The binder, a nanobody, covered a compact patch on a DUF2199 domain-containing protein from Pseudomonadota. This patch consisted mainly of a short loop and the helix that follows it, with small and hydrophobic side chains next to polar ones.

Target sequence: MTELAICSSCGEQHSISDIELSFKRPDDFLLVPREEREQRTQANNDLCAIWGDDDASHRYFVRGLLPLSVEEWGESYSVGVWLEVSRPTFDRIRQLWSEPDQTQEPAFPATLANALPFHASTSGLAGNLHLTGPDTRPEFQLHPAAHTLFLEQEHGISAHRASEYSEYATG

Starting nanobody sequence: QVQLQESGGGLVQAGGSLRLSCKASGITFSDFVMTWYRQAPGKERELVALITTRGEPSTVDSVKGRFTISRDNVQNTVYLEMNNLKPEDTAVYYCNALGGGGGGNYWGQGTQVTVSS

Predicted structure:
């Protein structure tokens, strides 16, 4: 469903409904040389592990959503992101994968594993990852920080900013 | 009518201190995240510090350890205490009040801070 709103920043109509920005992998996955990925990583559309030299250096990631309310419509623009988590968290999420009552699980500490456009230094931002059911991806809520992405999540974004995220996704 | 009034700016020598204040009216102050931004000549406005509705302060790395943000919900005032000031801190400082979930987004008119070397 295509939604159009008058942009509060520029006065033009924007559509946000068809293209939400989504990252296929954690940024650090791309640092593993392509020829080494079969041996040093394991990934699908929702889970990622990057194997280090010992157990303490293994890294674990879960695909989630970063919802940003759109001020003009009261609906969310959700960025598909990757969250780095501890091994116990990774294992627990896998254990709960198909469980309908996973939403009763307390939130998990996590850090954002992607560099988002329009912001500096989003990789490593801390927050909580909330399981939302077996048919939806977990949702990430940033911890308070002096960071423009936290302010976007706290307040919401304009339809213009949502359009900028969509344009980045298609460019 | 919502109004944010900054005060406490001025000229100070490097290494000195200033305390900025921003008094709010026309909002339920305790429901707003309060933020300080600054804008140096020829640069974009940049975030400096914020304090949540729960009183949790945070500052950007470039001012960490030198600037402290606080709020007084009885006086509807947010403060920025700036210590060990550097010429690079010279800017117009703006107060911002940001309501959650598409609530209001209000700006003060700014106060000049000039740090001489």
């Amino acid at each position: 469903m295509t939604e159009l709103a008058i942009c509060s920043s520029c006065g033009e109509q924007h559509s946000i409904s068809d293209i939400e920005l989504s990252f296929k992998r954690p940024d650090d996955f791309l640092l593993v040389p392509r020829e080494e990925r079969e041996q040093r990583t394991q990934a699908n559309n929702d889970l990622c592990a990057i194997w280090g030299d010992d157990d303490a250096s293994h890294r674990y990631f879960v695909r989630g959503l970063l919802p940003l309310s759109v001020e003009e419509w009261g609906e969310s623009y959700s960025v598909g992101v990757w969250l780095e988590v501890s091994r116990p968290t990774f294992d627990r999420i896998r254990q709960l994968w198909s469980e309908p009552d996973q939403t009763q699980e307390p939130a998990f500490p996590a850090t954002l594993a992607n560099a988002l456009p329009f912001h500096a230094s989003t990789s490593g931002l801390a927050g909580n990852l909330h399981l939302t059911g077996p048919d939806t991806r977990p949702e990430f809520q940033l911890h308070p920080a002096a960071h423009t992405l936290f302010l976007e999540q706290e307040h919401g974004i304009s339809a213009h900013r949502a359009s900028e995220y969509s344009e980045y996704a298609t460019g | 009518q919502v109004q944010l009034q900054e005060s406490g700016g001025g000229l100070v020598q490097a290494g000195g201190s200033l305390r900025l204040s921003c008094k709010a009216s026309g909002i339920t102050f305790s429901d707003f995240v309060m933020t300080w931004y600054r804008q140096a000549p020829g640069k974009e406005r940049e975030l400096v510090a914020l304090i949540t509705t729960r009183g949790e302060p945070s500052t950007v790395d470039s001012v960490k350890g030198r600037f402290t943000i606080s709020r007084d919900n009885v006086q509807n005032t947010v403060y920025l205490e700036m210590n060990n000031l550097k010429p690079e801190d010279t800017a117009v400082y703006y107060c911002n009040a940001l309501g959650g979930g598409g609530g209001g987004n209000y700006w003060g008119q700014g106060t000049q801070v000039t740090v001489s070397s």

Residues are numbered sequentially along each chain, without an antibody numbering scheme. Nothing here was measured: the structures and every effect on binding came from a computational model's assessment of the interface.

On the target, the loop ran through P144, A145, A146 and H147, and the helix presented F150, L151, E154 and H155, with E71 nearby from another helix. In the starting design, the nanobody's CDR2 residues L50, T52 and S58 and its framework residue L47 covered the loop and the nearer part of the helix. V33 in CDR1 lay against target E154. In CDR3, L98 rested on target L151 and H155, and a run of glycines made backbone hydrogen bonds to E154 and H155.

## Trial 1: L98Y and G99H

The first trial combined L98Y and G99H in CDR3, and predicted affinity decreased sharply from that of the starting design. L98 had been in contact with target L151 and H155, while the backbone of G99 had hydrogen-bonded to H155. The model could not place the variant with confidence, so there were no new contacts to inspect. Two neighbouring rings may have crowded the helix, but their separate effects were unknown. The starting design remained the running best.

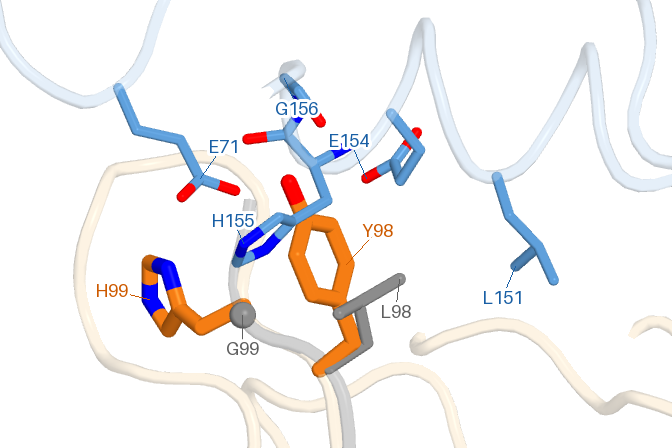
L98Y and G99H laid onto the earlier design's pose near target E71, L151, E154 and H155, with old side chains in gray, new ones in orange and target residues in blue. In every panel, a dashed line is a polar contact in that particular model; the text goes by what most predictions agree on, which may be fewer bonds.

## Trial 2: L50R and N105D

L50R in CDR2, together with N105D in CDR3, caused a large decrease in predicted affinity. L50 had sat among target A145, A146, F150 and L151, whereas N105 had only grazed H155. No reliable binding mode emerged for the variant. Burying a charged arginine among nonpolar side chains is costly, which made L50R the likelier cause, although it was not tested alone. Both mutations were dropped.

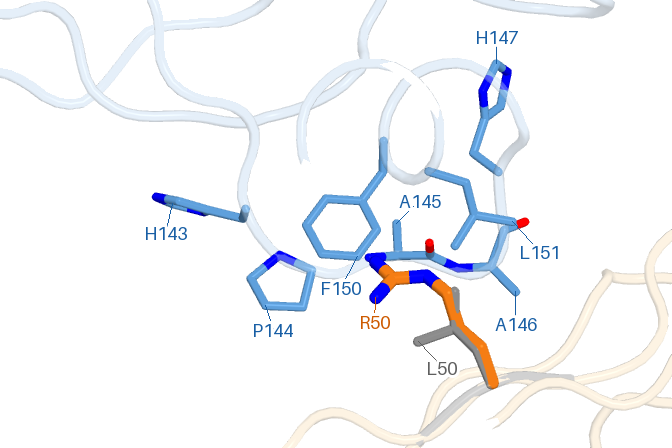
L50R laid onto the earlier design's pose, beside target residues H143 to H147, F150 and L151.

## Trial 3: G100R

With the single CDR3 mutation G100R, predicted affinity increased. The glycine had made only marginal contact with target E154, but the arginine lay along that glutamate and formed a salt bridge with it. A long, positively charged side chain suits an accessible carboxylate, and this pairing probably accounted for the gain. The variant became the running best.

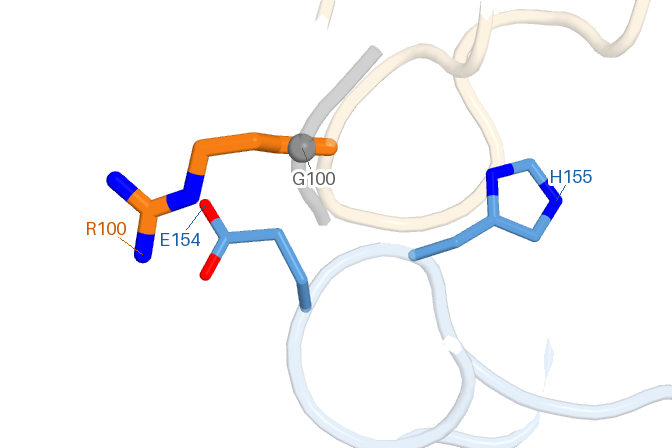
G100R with target E154 and H155.

## Trial 4: V33L and G99K

Adding V33L in CDR1 and G99K in CDR3 increased predicted affinity. L33 rested against target E154 as the valine had, and K99 kept the backbone hydrogen bond to H155. Elsewhere, R100 lost its close packing with E154 while keeping the salt bridge, and G101 gave up a backbone hydrogen bond with H155.

These contacts did not explain the improvement. Leucine may have filled the space better, or lysine may have added favourable charge near E154, but the trial could not separate the two. Both were carried forward.

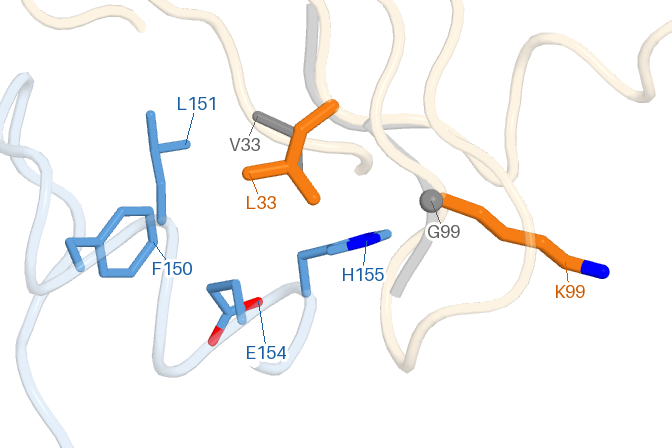
V33L and G99K with target F150, L151, E154 and H155.

## Trial 5: L98V

Shortening a CDR3 side chain with L98V decreased predicted affinity. Leucine had reached both L151 and H155 on the target, while valine reached only H155. Binder L33 picked up a contact with target F150, and E56 in CDR2 lost its contact with target P144. Because this mutation was made alone, it was good evidence that leucine's reach to L151 mattered, and L98 was kept.

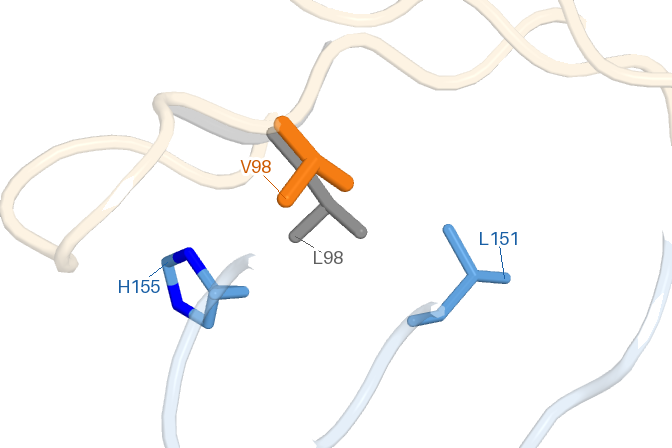
L98V with target L151 and H155.

## Trial 6: S58T and G101F

Predicted affinity decreased steeply when S58T in CDR2 was paired with G101F in CDR3. Threonine reproduced the serine's contacts with target A145 and A146, including the hydrogen bond to the A146 backbone. At position 101, however, the backbone hydrogen bond switched from target E154 to H155. Binder L33 gained contact with F150 and R100 packed against E154 again, but T52 came away from F150 and E56 from P144.

Glycine allows backbone angles that phenylalanine does not, so G101F may have reshaped CDR3 and unsettled CDR2 in turn. The pairing left that unproven, and neither mutation was retained.

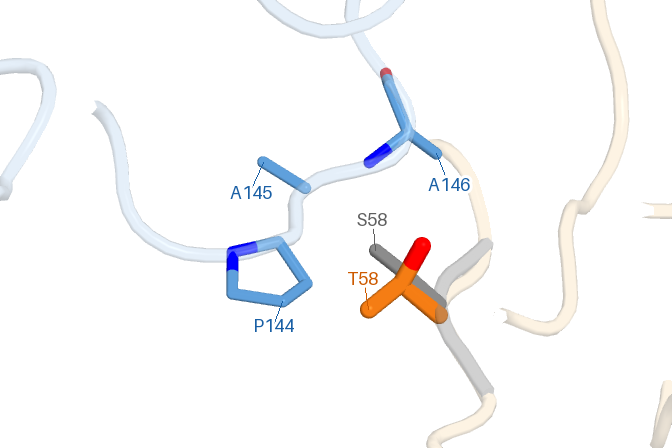
S58T with target P144, A145 and A146.

## Trial 7: L98F and G102K

The CDR3 pair L98F and G102K gave a decrease in predicted affinity. F98 touched target E154 and H155 and no longer met L151. G102 had shared a backbone hydrogen bond with H155, whereas K102 made no lasting contact with the target. R100 gained a hydrogen bond to the E154 backbone, but binder L33, T52 and E56 lost their contacts with E154, F150 and P144, respectively.

As with valine, position 98 had lost L151, suggesting that shape mattered there as well as hydrophobicity. The lost bond at 102 could equally have contributed. The running best was unchanged.

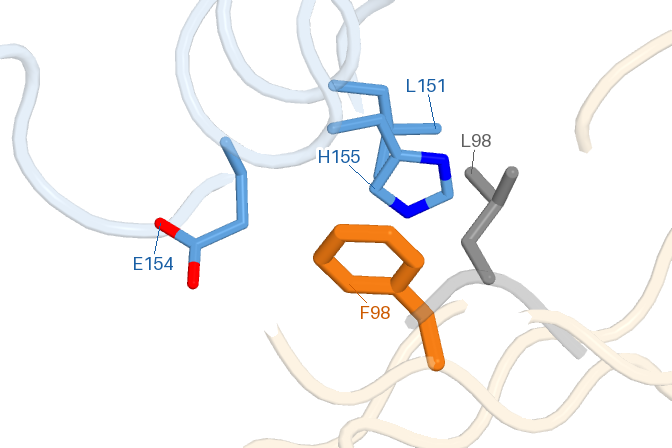
L98F with target L151, E154 and H155.

## Trial 8: G103A

G103A added just a methyl group to CDR3, and predicted affinity decreased. The glycine backbone had hydrogen-bonded to target E71, while alanine only brushed E71 and H155. New contacts from binder L33 to F150 and from R100 to E154 did not compensate. This part of the loop seemed to need glycine's small size or flexibility, and the glycine stayed.

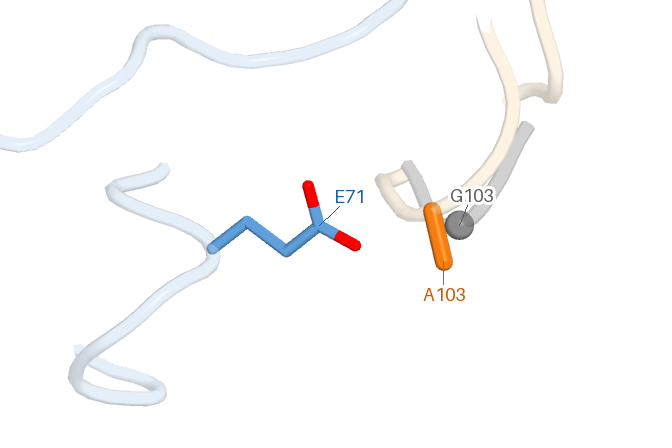
G103A with target E71.

## Trial 9: L33S

A large decrease in predicted affinity followed L33S in CDR1. Leucine had leaned against target E154, and with serine the model found no dependable placement for the nanobody. Both valine and leucine had been tolerated here, so the position apparently needed nonpolar bulk. Although E154 ends in a charge, its methylene groups offer a surface that a hydrophobic side chain can cover. L33 was retained.

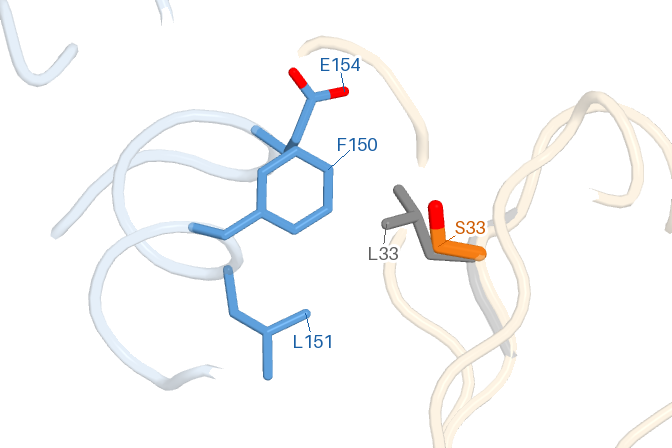
L33S laid onto the earlier design's pose, near target F150, L151 and E154.

## Trial 10: T35I and K99R

T35I in CDR1 and K99R in CDR3 together increased predicted affinity. Threonine had hardly reached target L151, whereas isoleucine settled against it. R99 preserved the backbone hydrogen bond to H155 and the positive charge of the lysine. Better hydrophobic cover of L151 was the visible change and a plausible explanation, though the arginine may also have helped. This variant took over as the running best.

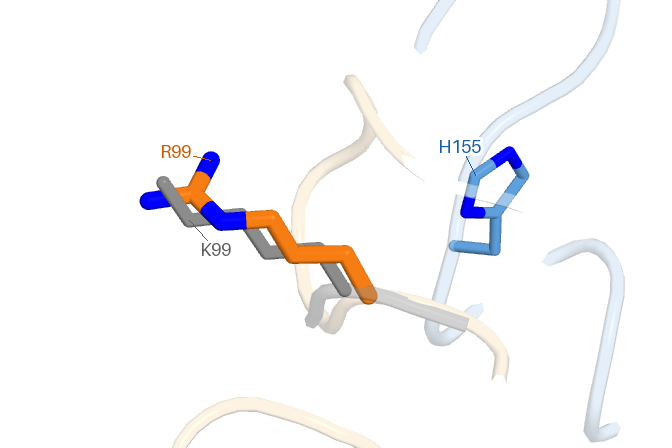
K99R with target H155.

## Trial 11: R99Y and R100Y

Replacing both CDR3 arginines, through R99Y and R100Y, decreased predicted affinity greatly. Y99 lost the backbone hydrogen bond to target H155 and only skimmed E154. Y100 exchanged the salt bridge for packing against P144, F150 and E154, and the nanobody shifted on the target. Binder G101 and N105 made new hydrogen bonds to E154 and H155, respectively, but L33 left E154, and both I35 and L50 left L151.

The new aromatic contacts thus appeared to be a poor trade for the charge pairing and the cover over L151. Both arginines were kept.

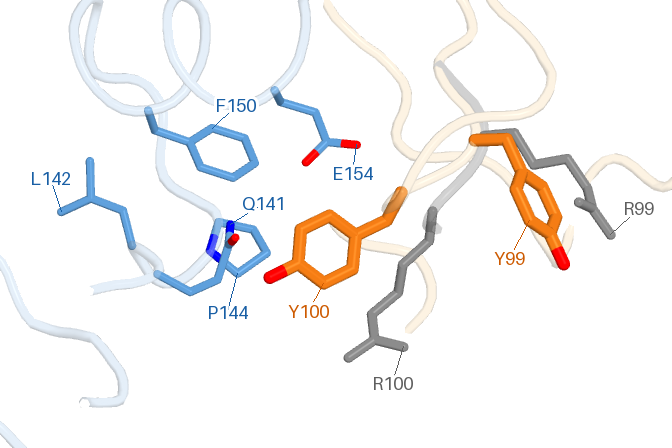
R100Y and R99Y, with the old binder laid onto the new pose, near target Q141, L142, P144, F150 and E154.

## Trial 12: E56L and S58P

In CDR2, the combination of E56L and S58P led to a steep decrease in predicted affinity. E56 had touched target P144, and S58 had lain against A145 and A146 while hydrogen-bonding to the A146 backbone. Neither replacement held a stable contact with the target. Proline restricts the backbone and lacks an amide hydrogen, so it may have distorted this stretch of CDR2, but E56L could not be excluded as a cause. The pair was discarded.

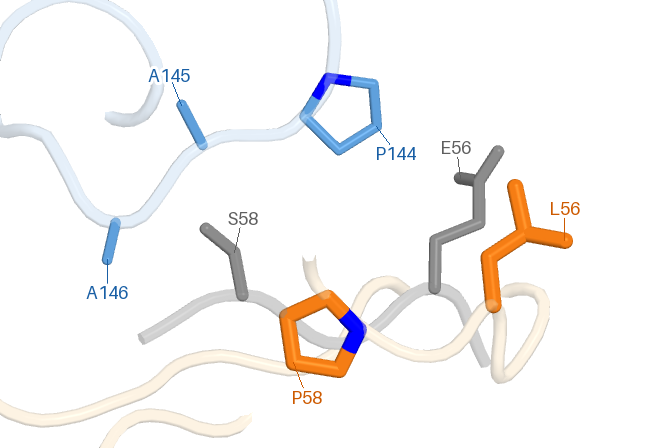
S58P and E56L with target P144, A145 and A146.

## Trial 13: L50I and S58M

The CDR2 mutations L50I and S58M left predicted affinity about the same. I50 kept target A146 and L151 but lost A145 and F150. M58 gave up the serine's hydrogen bond and spread across P144, A145 and A146, while binder T52 and E56 withdrew from P144. The methionine may have made up for the lost contacts, or those contacts may have contributed little. With no clear gain, the running best stood.

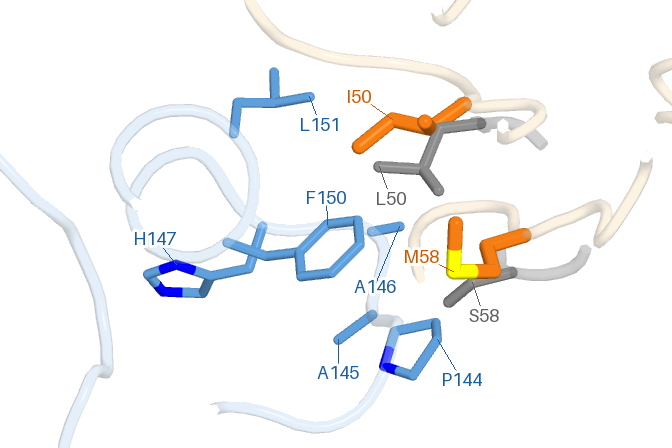
L50I and S58M with target residues P144 to H147, F150 and L151.

## Trial 14: R99Q and G102K

Combining R99Q with G102K in CDR3 decreased predicted affinity by a wide margin. Both positions had made backbone hydrogen bonds to target H155. Afterwards, Q99 was only in faint contact with it and K102 had no consistent partner. Binder L33, T52 and E56 also lost E154, F150 and P144, respectively.

Those same losses had appeared in trial 7, which shared G102K. That pointed to the lysine as a source of disruption, although it was never tried alone. Neither mutation went forward.

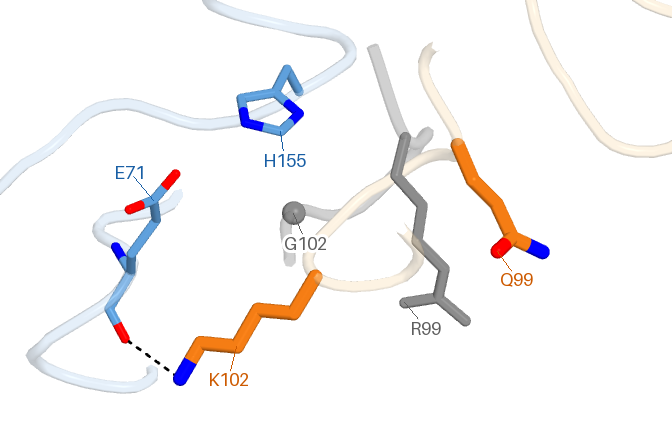
G102K and R99Q with target E71 and H155.

## Trial 15: G101S and G103H

When G101S and G103H were introduced into CDR3, predicted affinity decreased. S101 maintained the backbone hydrogen bond with target E154. G103, which in this running best only lightly touched E71 and H155, gave way to a histidine lying against E71, and binder G102 gained a hydrogen bond to H155. The contacts therefore did not account for the decrease. A conformational cost of replacing the glycines would fit both this result and that of G103A. The running best was kept.

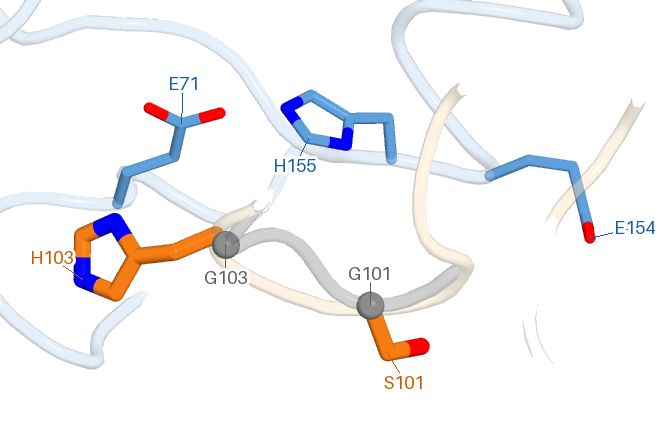
G101S and G103H with target E71, E154 and H155.

## Trial 16: S58A

Predicted affinity was essentially unchanged by S58A in CDR2. Alanine stayed against target A145 and A146 but could not form the serine's hydrogen bond to the A146 backbone. Together with the methionine in trial 13, this suggested that the bond was dispensable as long as the residue remained in contact with the loop. The mutation was not adopted.

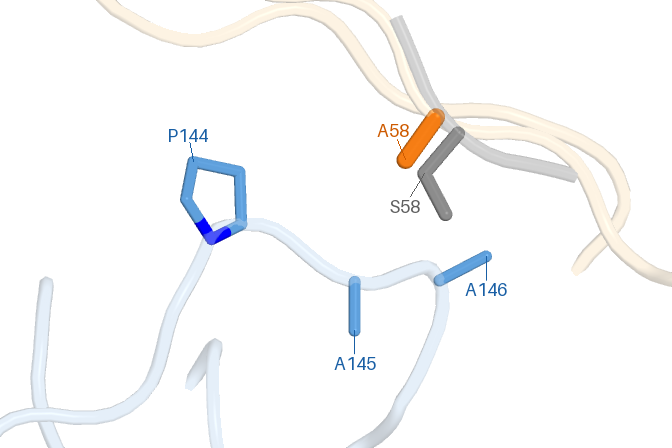
S58A with target P144, A145 and A146.

## The overall best design

The best design came from trial 10 and differed from the start by V33L, T35I, G99R and G100R. Its predicted affinity had increased greatly over that of the starting design, and its interface was modelled with confidence.

Final nanobody sequence: QVQLQESGGGLVQAGGSLRLSCKASGITFSDFLMIWYRQAPGKERELVALITTRGEPSTVDSVKGRFTISRDNVQNTVYLEMNNLKPEDTAVYYCNALRRGGGGNYWGQGTQVTVSS

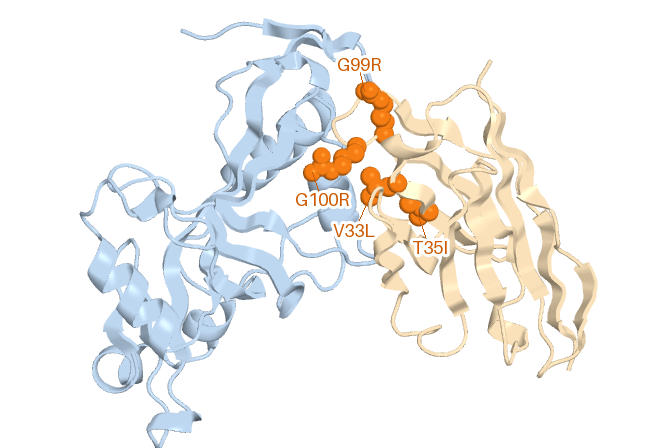
The whole final complex, with the target in pale blue, the binder in pale orange and the side chains that differ from the start as orange spheres.

## What this target wants from a binder

The predictions favoured hydrophobic cover over the target's helix, with binder I35, L50 and L98 around L151, and L33 against the nonpolar part of E154. Leucine was the best residue tried at 98. At the polar end of the patch, they favoured arginine at 100 to pair with E154, and a basic residue at 99 whose backbone still bonded to H155. Glycines at 101 to 103 were preferred, with the backbones of 101 and 102 bonding to E154 and H155.

Over the target's P144 to H147 loop, binder L47, L50, T52, E56 and S58 supplied the contacts. There was some latitude here, since alanine was tolerated at 58, as was methionine together with isoleucine at 50.

The clearest things to avoid, each tested alone, were serine at 33, valine at 98 and alanine at 103. Paired mutations also argued, less directly, against a charge at 50, proline at 58, aromatic rings at 98 to 101 and lysine at 102. Extra contacts did not by themselves raise predicted affinity, and the favoured designs kept L151 covered while pairing E154 with a positive charge.